Engineer: How does a small helical binder cover a patch of leucines and prolines while satisfying the glutamate and arginine at its edges? The target is an HTH hxlR-type domain-containing protein from Pseudomonadota.

Its sequence is: MRDLPKRPPLDPCPIEEVIAVVGGKWKARILLFLAAGPVALAGLRAHLPRAAKPVLLKQLAALEADGLVESMAIARGQAQVREYRLSADGKALVEHLALLLPWALPRLRARGEDWTAPDVPGQTTGLLIPA

My 94-residue starting minibinder is: SEQERNERRQFESALRRTTRAFREIAAEPDPERRAEMREALVWGLAVVLPMKSPSFRIDFLGRLAEIMREEGDDDSARALSRLRARVIEEAAAQ

Modelled complex:
């Protein structure tokens, strides 16, 4: 009796890796927010108030497992606070994602989606006057 | 030094990639879509540039604005120059 493979496995694809690490509602938003610098969970919650805390923690754990985000416990008085930041790989990824925006924004707006550029934390754009 | 050469290579690579992105915007024939694409890229730069030192940001935006001006893309050059001026102002306030 001969055992034959039923079908070849699907070949790996580098673009599928990109989709896997940034996919979903929250991961890309978290990554872009962290470009401005390290934040504690409270800062992320303030930025993404529609994401429940357990959801953000799961997304952060996934981003850490993928090597895009790092965390460190820091002392604040008698308590420990976990601070999150982009890794070197996370920074590189975010730089490349930014280059996709000219392709993406017109497509978003052609579907009737309204989008207004948010203020950039800690940075003033050439299109906006600081508050 | 090896560190300085590595940083220069990273700067030049980022400059080439970003210049190409602005050239693709300039090639868009629809002026409304072109303006939307520019808005998105300038915002994306503003989001990611805080990851770099102030000197990197100032030099990068200056080089990029000069390239766009030389290529006749005045709208992009102005947006980049305004962002550069803000980075300079913020660095001086430190």

Analyst: Every structure here is predicted, and every outcome is inferred from those structures, with nothing measured. The binder's second helix supplies most of the starting interface, lying against the target helix that bears Glu95, Pro102 and Arg109 and reaching the loop beyond. Each variant substitutes binder residues in the best design so far and is compared with it.

Engineer: What would you expect from glycine in place of Met51 and glutamine in place of Arg57?

Analyst: Weaker predicted binding. Met51, on the second helix, rests against target Ala35, Lys91 and Glu95, whereas glycine only grazes the first two. Position 57 gives up just a faint contact with target Gln123. The lost methionine packing seems the likelier cause, though it isn't isolated.

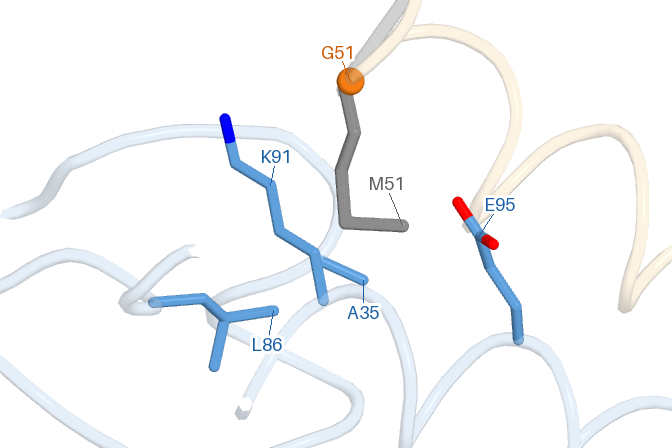
Glycine in place of Met51 near target Ala35, Lys91 and Glu95, with the old side chain gray, the new residue orange and the target blue. Throughout, dashed lines are the polar contacts of just the one model drawn; the text follows the consensus of the predictions, so the two can differ.

Engineer: Would methionine in place of Ala40 and threonine in place of Val48 give me a better binder?

Analyst: No, a far worse one is predicted. On the second helix, Ala40 fits against target Leu101 and Leu105, and Val48 against target Val94. The variant has no reliable bound arrangement. Crowding at 40 or a hydroxyl against a greasy surface at 48 could be responsible.

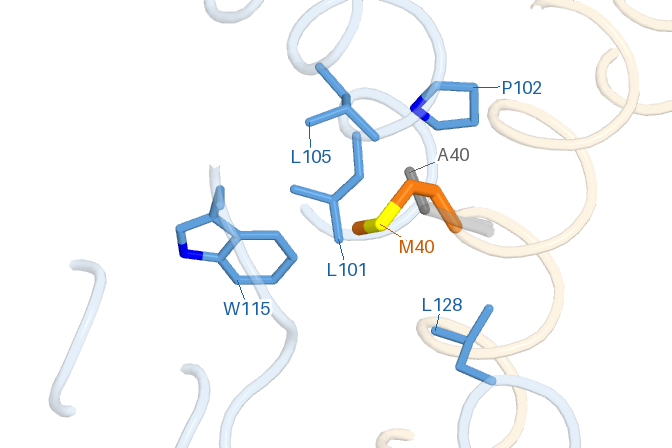
Methionine in place of Ala40, near target Leu101, Pro102 and Leu105.

Engineer: Does binding rise with isoleucine in place of Glu36, phenylalanine in place of Glu39, serine in place of Ala40 and lysine in place of Arg57?

Analyst: No, predicted binding falls sharply, and the binder's placement becomes uncertain. Both glutamates form salt bridges with target Arg109, which their nonpolar replacements cannot do, and serine brings polarity to a leucine contact. The individual effects can't be separated.

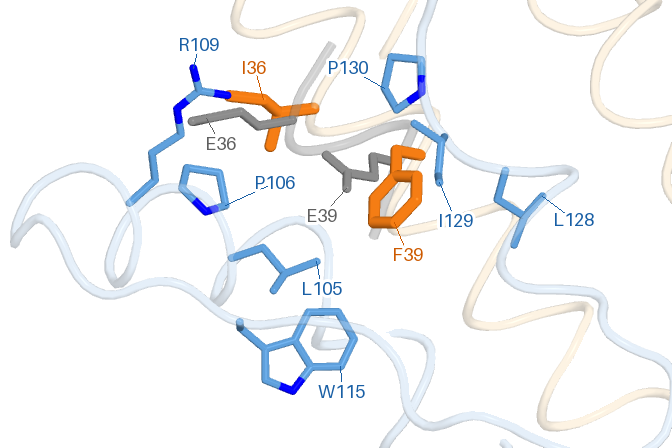
Phenylalanine in place of Glu39 and isoleucine in place of Glu36, near target Leu105 and Arg109.

Engineer: What happens with phenylalanine in place of Met37?

Analyst: Predicted binding drops a long way. Met37, on the second helix, lies across target Pro102 and Pro106, and with phenylalanine no convincing complex emerges. A flexible chain may follow those prolines in a way a rigid ring cannot.

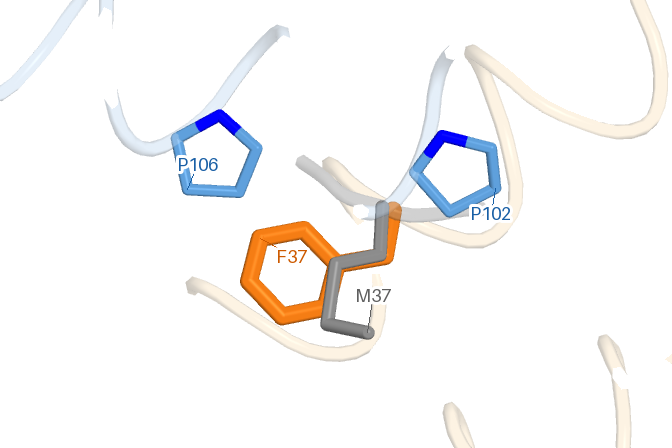
Phenylalanine in place of Met37, near target Pro102 and Pro106.

Engineer: What should I expect from arginine in place of Leu41?

Analyst: Much weaker predicted binding. Leu41, in the middle of the second helix, meets target Leu99 and Pro102. The arginine variant can't be placed with confidence, plausibly because burying a long, charged side chain there is costly.

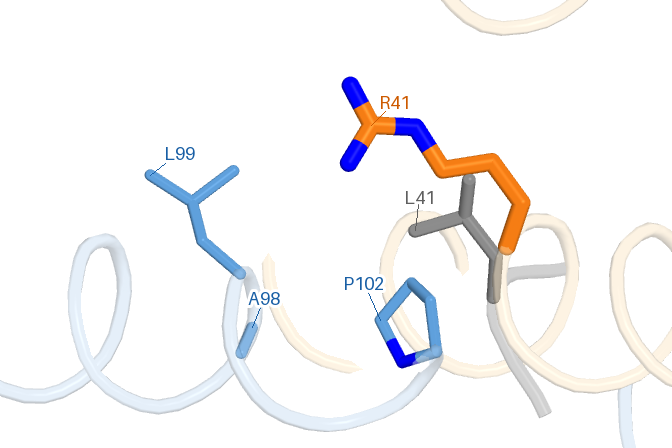
Arginine in place of Leu41, near target Ala98, Leu99 and Pro102.

Engineer: Would I do better ordering threonine in place of Ile25, tyrosine in place of Arg82, serine in place of Val87 and valine in place of Glu90?

Analyst: No, the prediction is worse. Tyr82, on the fourth helix, gains target Pro130, but position 25 lets go of target Pro102, and the light contacts at 87 and 90 dwindle. The binder shifts and its Met37 leaves both prolines, which may outweigh the gains.

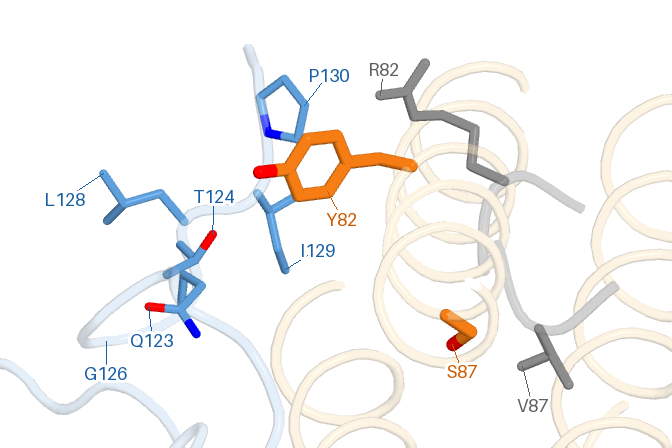
Tyrosine in place of Arg82 and serine in place of Val87, near target Gln123 and Pro130.

Engineer: Tell me whether binding rises with phenylalanine in place of Val42.

Analyst: Yes, predicted binding rises, and Phe42 is carried forward. Valine touches Leu127 in the target's loop, while the ring reaches target Ile129. Binder Val48 and Met51 also gain packing. A larger nonpolar group probably covers this greasy stretch of loop better.

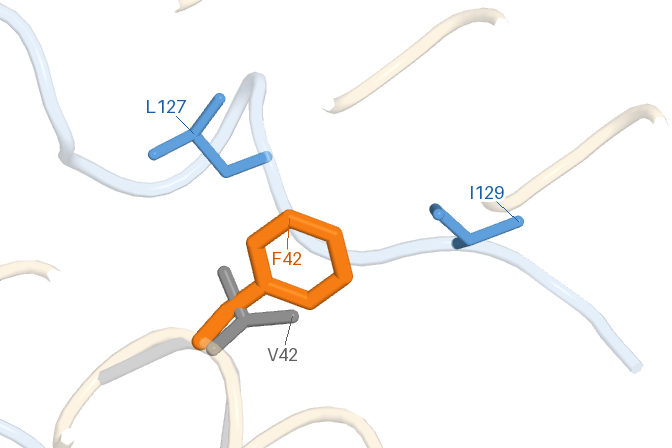
Phenylalanine in place of Val42, near target Leu127 and Ile129.

Engineer: What happens with valine in place of both Leu41 and Ala46?

Analyst: Binding is expected to go down. Val41 loses leucine's contact with target Pro102, and Val46, like alanine, only skims the loop. The binder moves, gaining some packing but breaking its Glu36 salt bridge to target Arg109. Valine may be too short at 41, and it also suits helices less well.

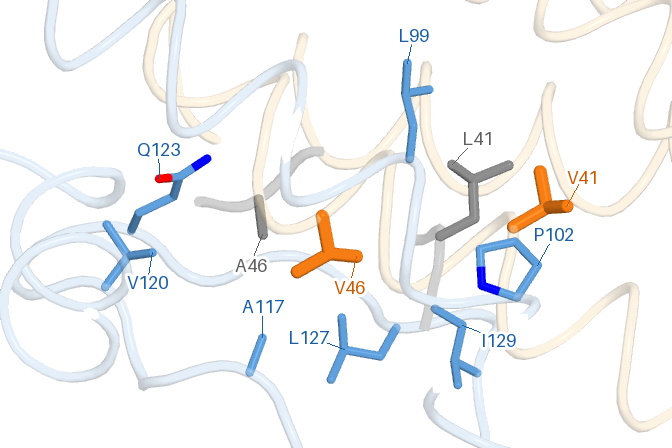
Valine in place of Ala46 and Leu41, near target Pro102, Ala117 and Ile129.

Engineer: What do you expect from glycine in place of Ser13, serine in place of Ala14, tyrosine in place of Trp43 and lysine in place of Ala46?

Analyst: Stronger predicted binding, so all four stay. Tyr43 keeps tryptophan's contacts with target Leu101, Trp115, Ala117 and Pro118, though not Leu32 or Val120. Lys46 reaches target Leu127, presumably with its hydrocarbon stem. On the first helix, Ser14 brushes target Glu95, while position 13 remains unengaged. No single substitution can take the credit.

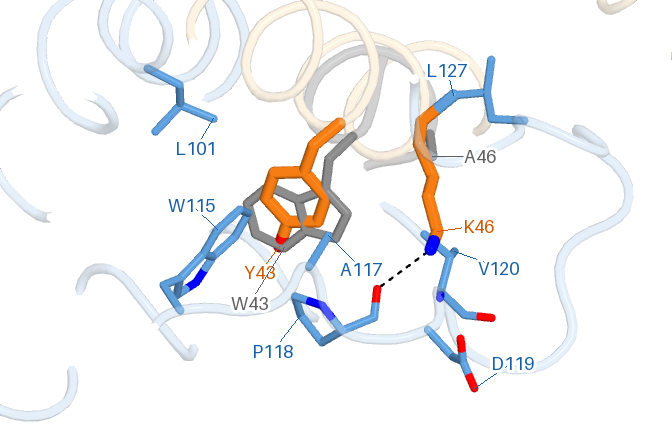
Tyrosine in place of Trp43 and lysine in place of Ala46, near target Trp115, Pro118 and Leu127.

Engineer: Would methionine in place of Arg33 and tyrosine in place of Phe42 make a better binder?

Analyst: No, a worse one is predicted. Position 33 meets target Pro106 either way. Phe42 now only grazes target Leu127 and Leu128, whereas tyrosine settles against target Ile129 and Pro130. These contacts don't explain the decline.

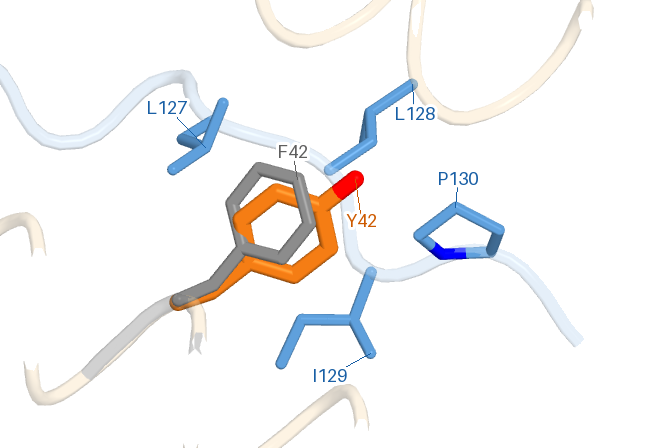
Tyrosine in place of Phe42, near target Leu127, Ile129 and Pro130.

Engineer: Does binding rise with valine in place of Ile25 and alanine in place of Pro50?

Analyst: Yes, it is predicted to rise, and both are kept. Position 50 trades target Gln123 for target Ala36. Val25 has less contact with target Pro102, and binder Lys52 loses its salt bridge to target Glu95. Removing a proline may steady the second helix, but the contacts alone don't account for the gain.

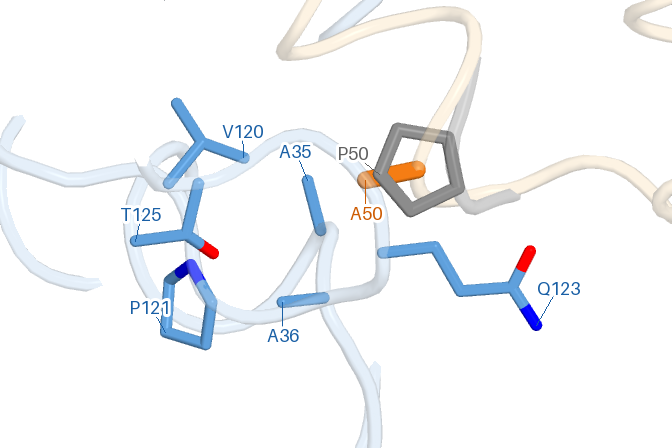
Alanine in place of Pro50, near target Ala36 and Gln123.

Engineer: What happens with glutamate in place of Asn6?

Analyst: Predicted binding stays put, so Asn6 remains. Neither side chain at this first-helix position makes lasting contact with the target.

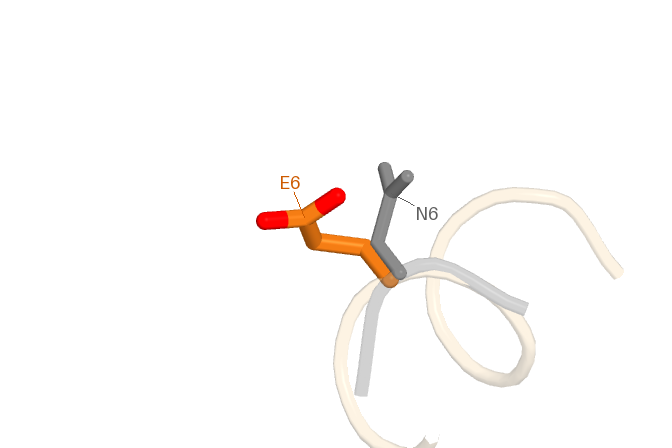
Glutamate in place of Asn6, with no target residue close enough to draw.

Engineer: What would you expect from aspartate in place of Glu39, tyrosine in place of Phe42, phenylalanine in place of Tyr43 and histidine in place of Lys46?

Analyst: Far weaker predicted binding. Asp39 loses glutamate's salt bridge to target Arg109 and its contact with target Leu105. The rings at 42 and 43 keep most of their partners, and His46 adds loop contacts. That suggests aspartate is too short, though the others may contribute.

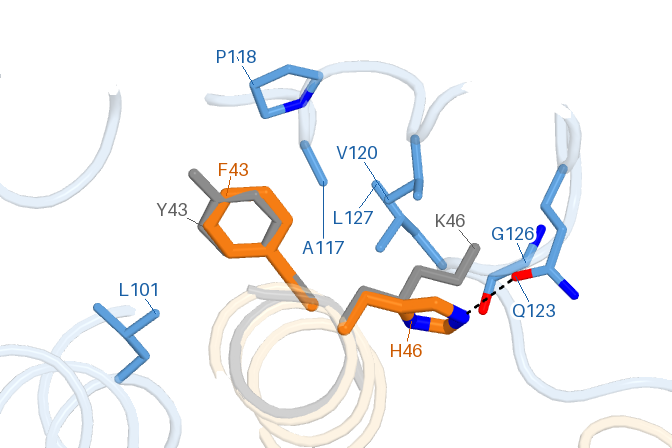
Phenylalanine in place of Tyr43 and histidine in place of Lys46, near target Leu101, Val120 and Leu127.

Engineer: Would I get a better binder with tyrosine in place of Ser14, leucine in place of Arg33, tryptophan in place of Met37 and leucine in place of Gly44?

Analyst: No, the prediction is far worse, with no dependable bound structure. In the best design so far, Ser14 hydrogen-bonds to target Glu95, Arg33 and Met37 cover target Pro106, and Gly44 sits by target Ala98 and Leu101. Added bulk along this face probably holds the helices apart.

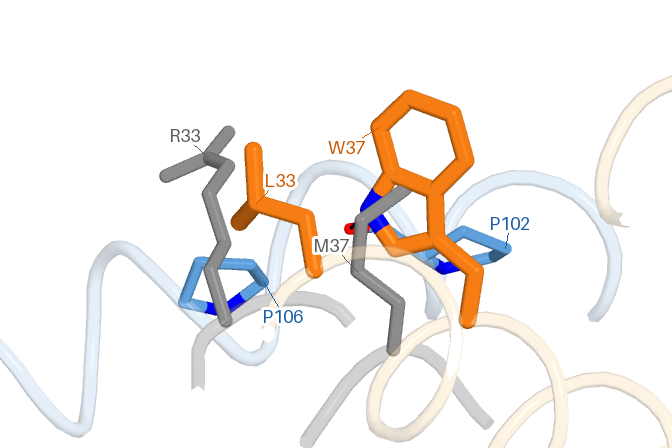
Tryptophan in place of Met37 and leucine in place of Arg33, near target Pro102 and Pro106.

Engineer: Tell me whether binding rises with glutamate in place of Asn6 and arginine in place of Ser55.

Analyst: No, computed binding stays flat, and neither is kept. Position 55, on the third helix, is as unengaged as position 6 before and after, so the new charges probably face solvent.

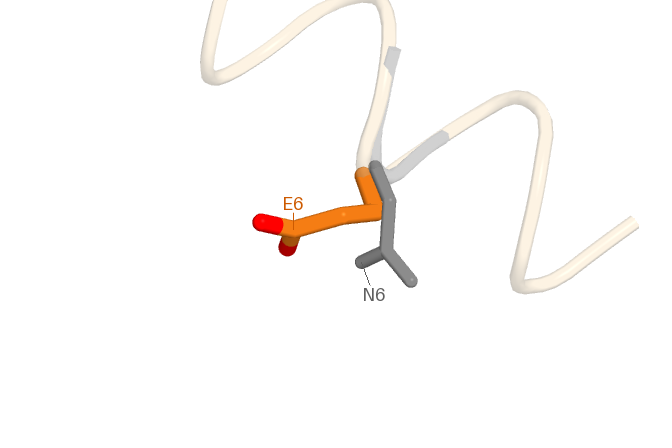
Glutamate in place of Asn6, with no target residue in drawing range.

Engineer: What happens with glutamate in place of Asp74?

Analyst: Binding is expected to hold level, so Asp74 stays. This fourth-helix substitution preserves the charge, and neither residue engages the target.

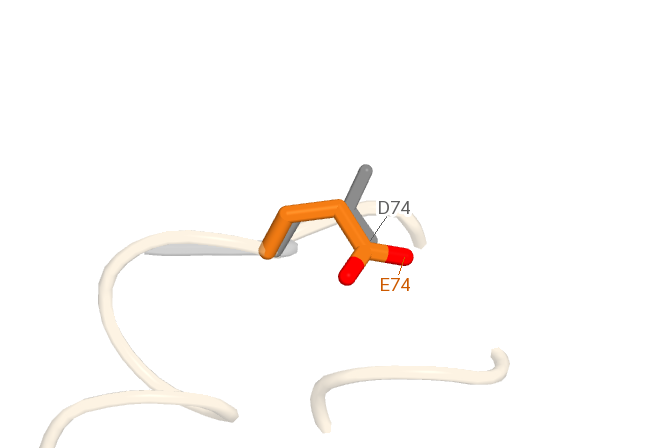
Glutamate in place of Asp74, with no target residue near enough to show.

Engineer: What should asparagine in place of Leu41 do to binding?

Analyst: It is predicted to weaken it greatly. Asparagine still meets target Pro102, although binder Glu39 loses contact with target Leu105. Since asparagine is close to leucine in size, the likely trouble is a polar amide in a nonpolar spot, consistent with the arginine result.

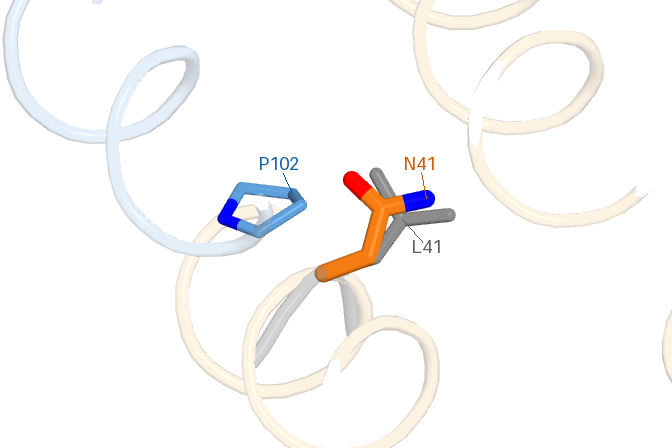
Asparagine in place of Leu41, near target Pro102.

Engineer: Would ordering proline in place of Ser14 and glycine in place of Glu39 improve the binder?

Analyst: No, a much worse binder is predicted. Pro14 loses the hydrogen bond to target Glu95, and Gly39 loses target Leu105 and Arg109. Binder Glu36 picks up a salt bridge to that arginine, apparently without compensating. Either new residue could also destabilize its helix.

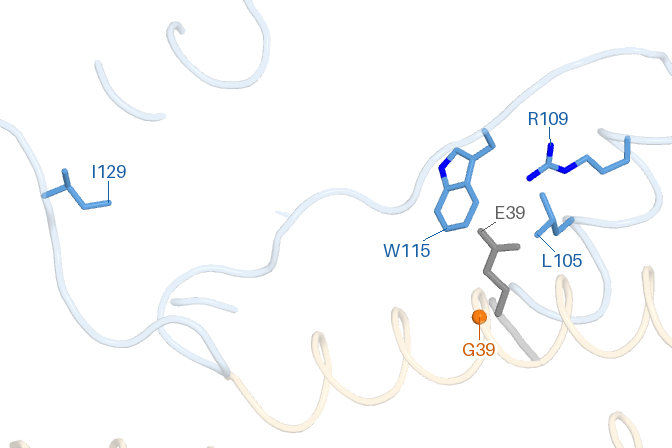
Glycine in place of Glu39, near target Leu105 and Arg109.

Engineer: Does binding rise with tyrosine in place of Arg17 and phenylalanine in place of Met37?

Analyst: No, predicted binding falls steeply. Tyr17 hydrogen-bonds to the backbone of target Leu99 but gives up arginine's salt bridge to target Glu95. Phe37 keeps target Pro106 and loses Pro102, and the binder shifts. Phenylalanine alone is damaging in the earlier variant, so it probably contributes here.

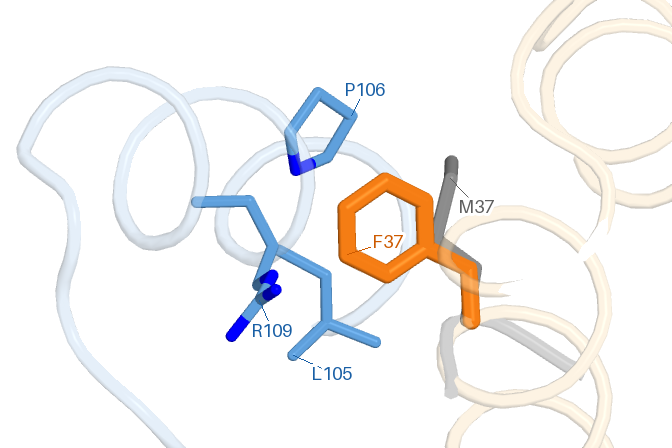
Phenylalanine in place of Met37 near target Leu105, Pro106 and Arg109, with the old binder laid onto the new pose.

Engineer: Which design is best overall?

Analyst: The one carrying Gly13, Ser14, Val25, Phe42, Tyr43, Lys46 and Ala50. It is predicted to bind far better than the start, with a confidently modelled interface.

Its sequence is: SEQERNERRQFEGSLRRTTRAFREVAAEPDPERRAEMREALFYGLKVVLAMKSPSFRIDFLGRLAEIMREEGDDDSARALSRLRARVIEEAAAQ

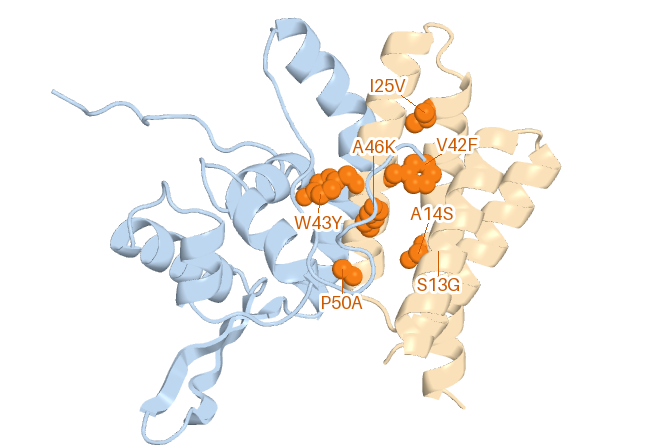
The whole final complex, with the target pale blue, the binder pale orange and side chains that differ from the start as orange spheres.

Engineer: So what does this target want from a binder?

Analyst: The predictions favor a close-fitting nonpolar helix face over target Leu101, Pro102, Leu105 and Pro106: flexible methionine at binder position 37, small alanine at 40 and leucine at 41. Toward the target's loop, they favor binder Phe42 and Tyr43, with a long side chain at 46. Binder Ala50 and Met51 extend the interface to target Ala35 and Ala36.

At the edges, they favor complementary polar groups: binder Glu39 for target Arg109, and binder Ser14 and Arg17 for target Glu95. The clearest things to avoid are an aromatic ring at 37 and polarity or charge at 41. Less directly, the combined substitutions argue against adding bulk at 40 or 44 and against shortening 39 or 51.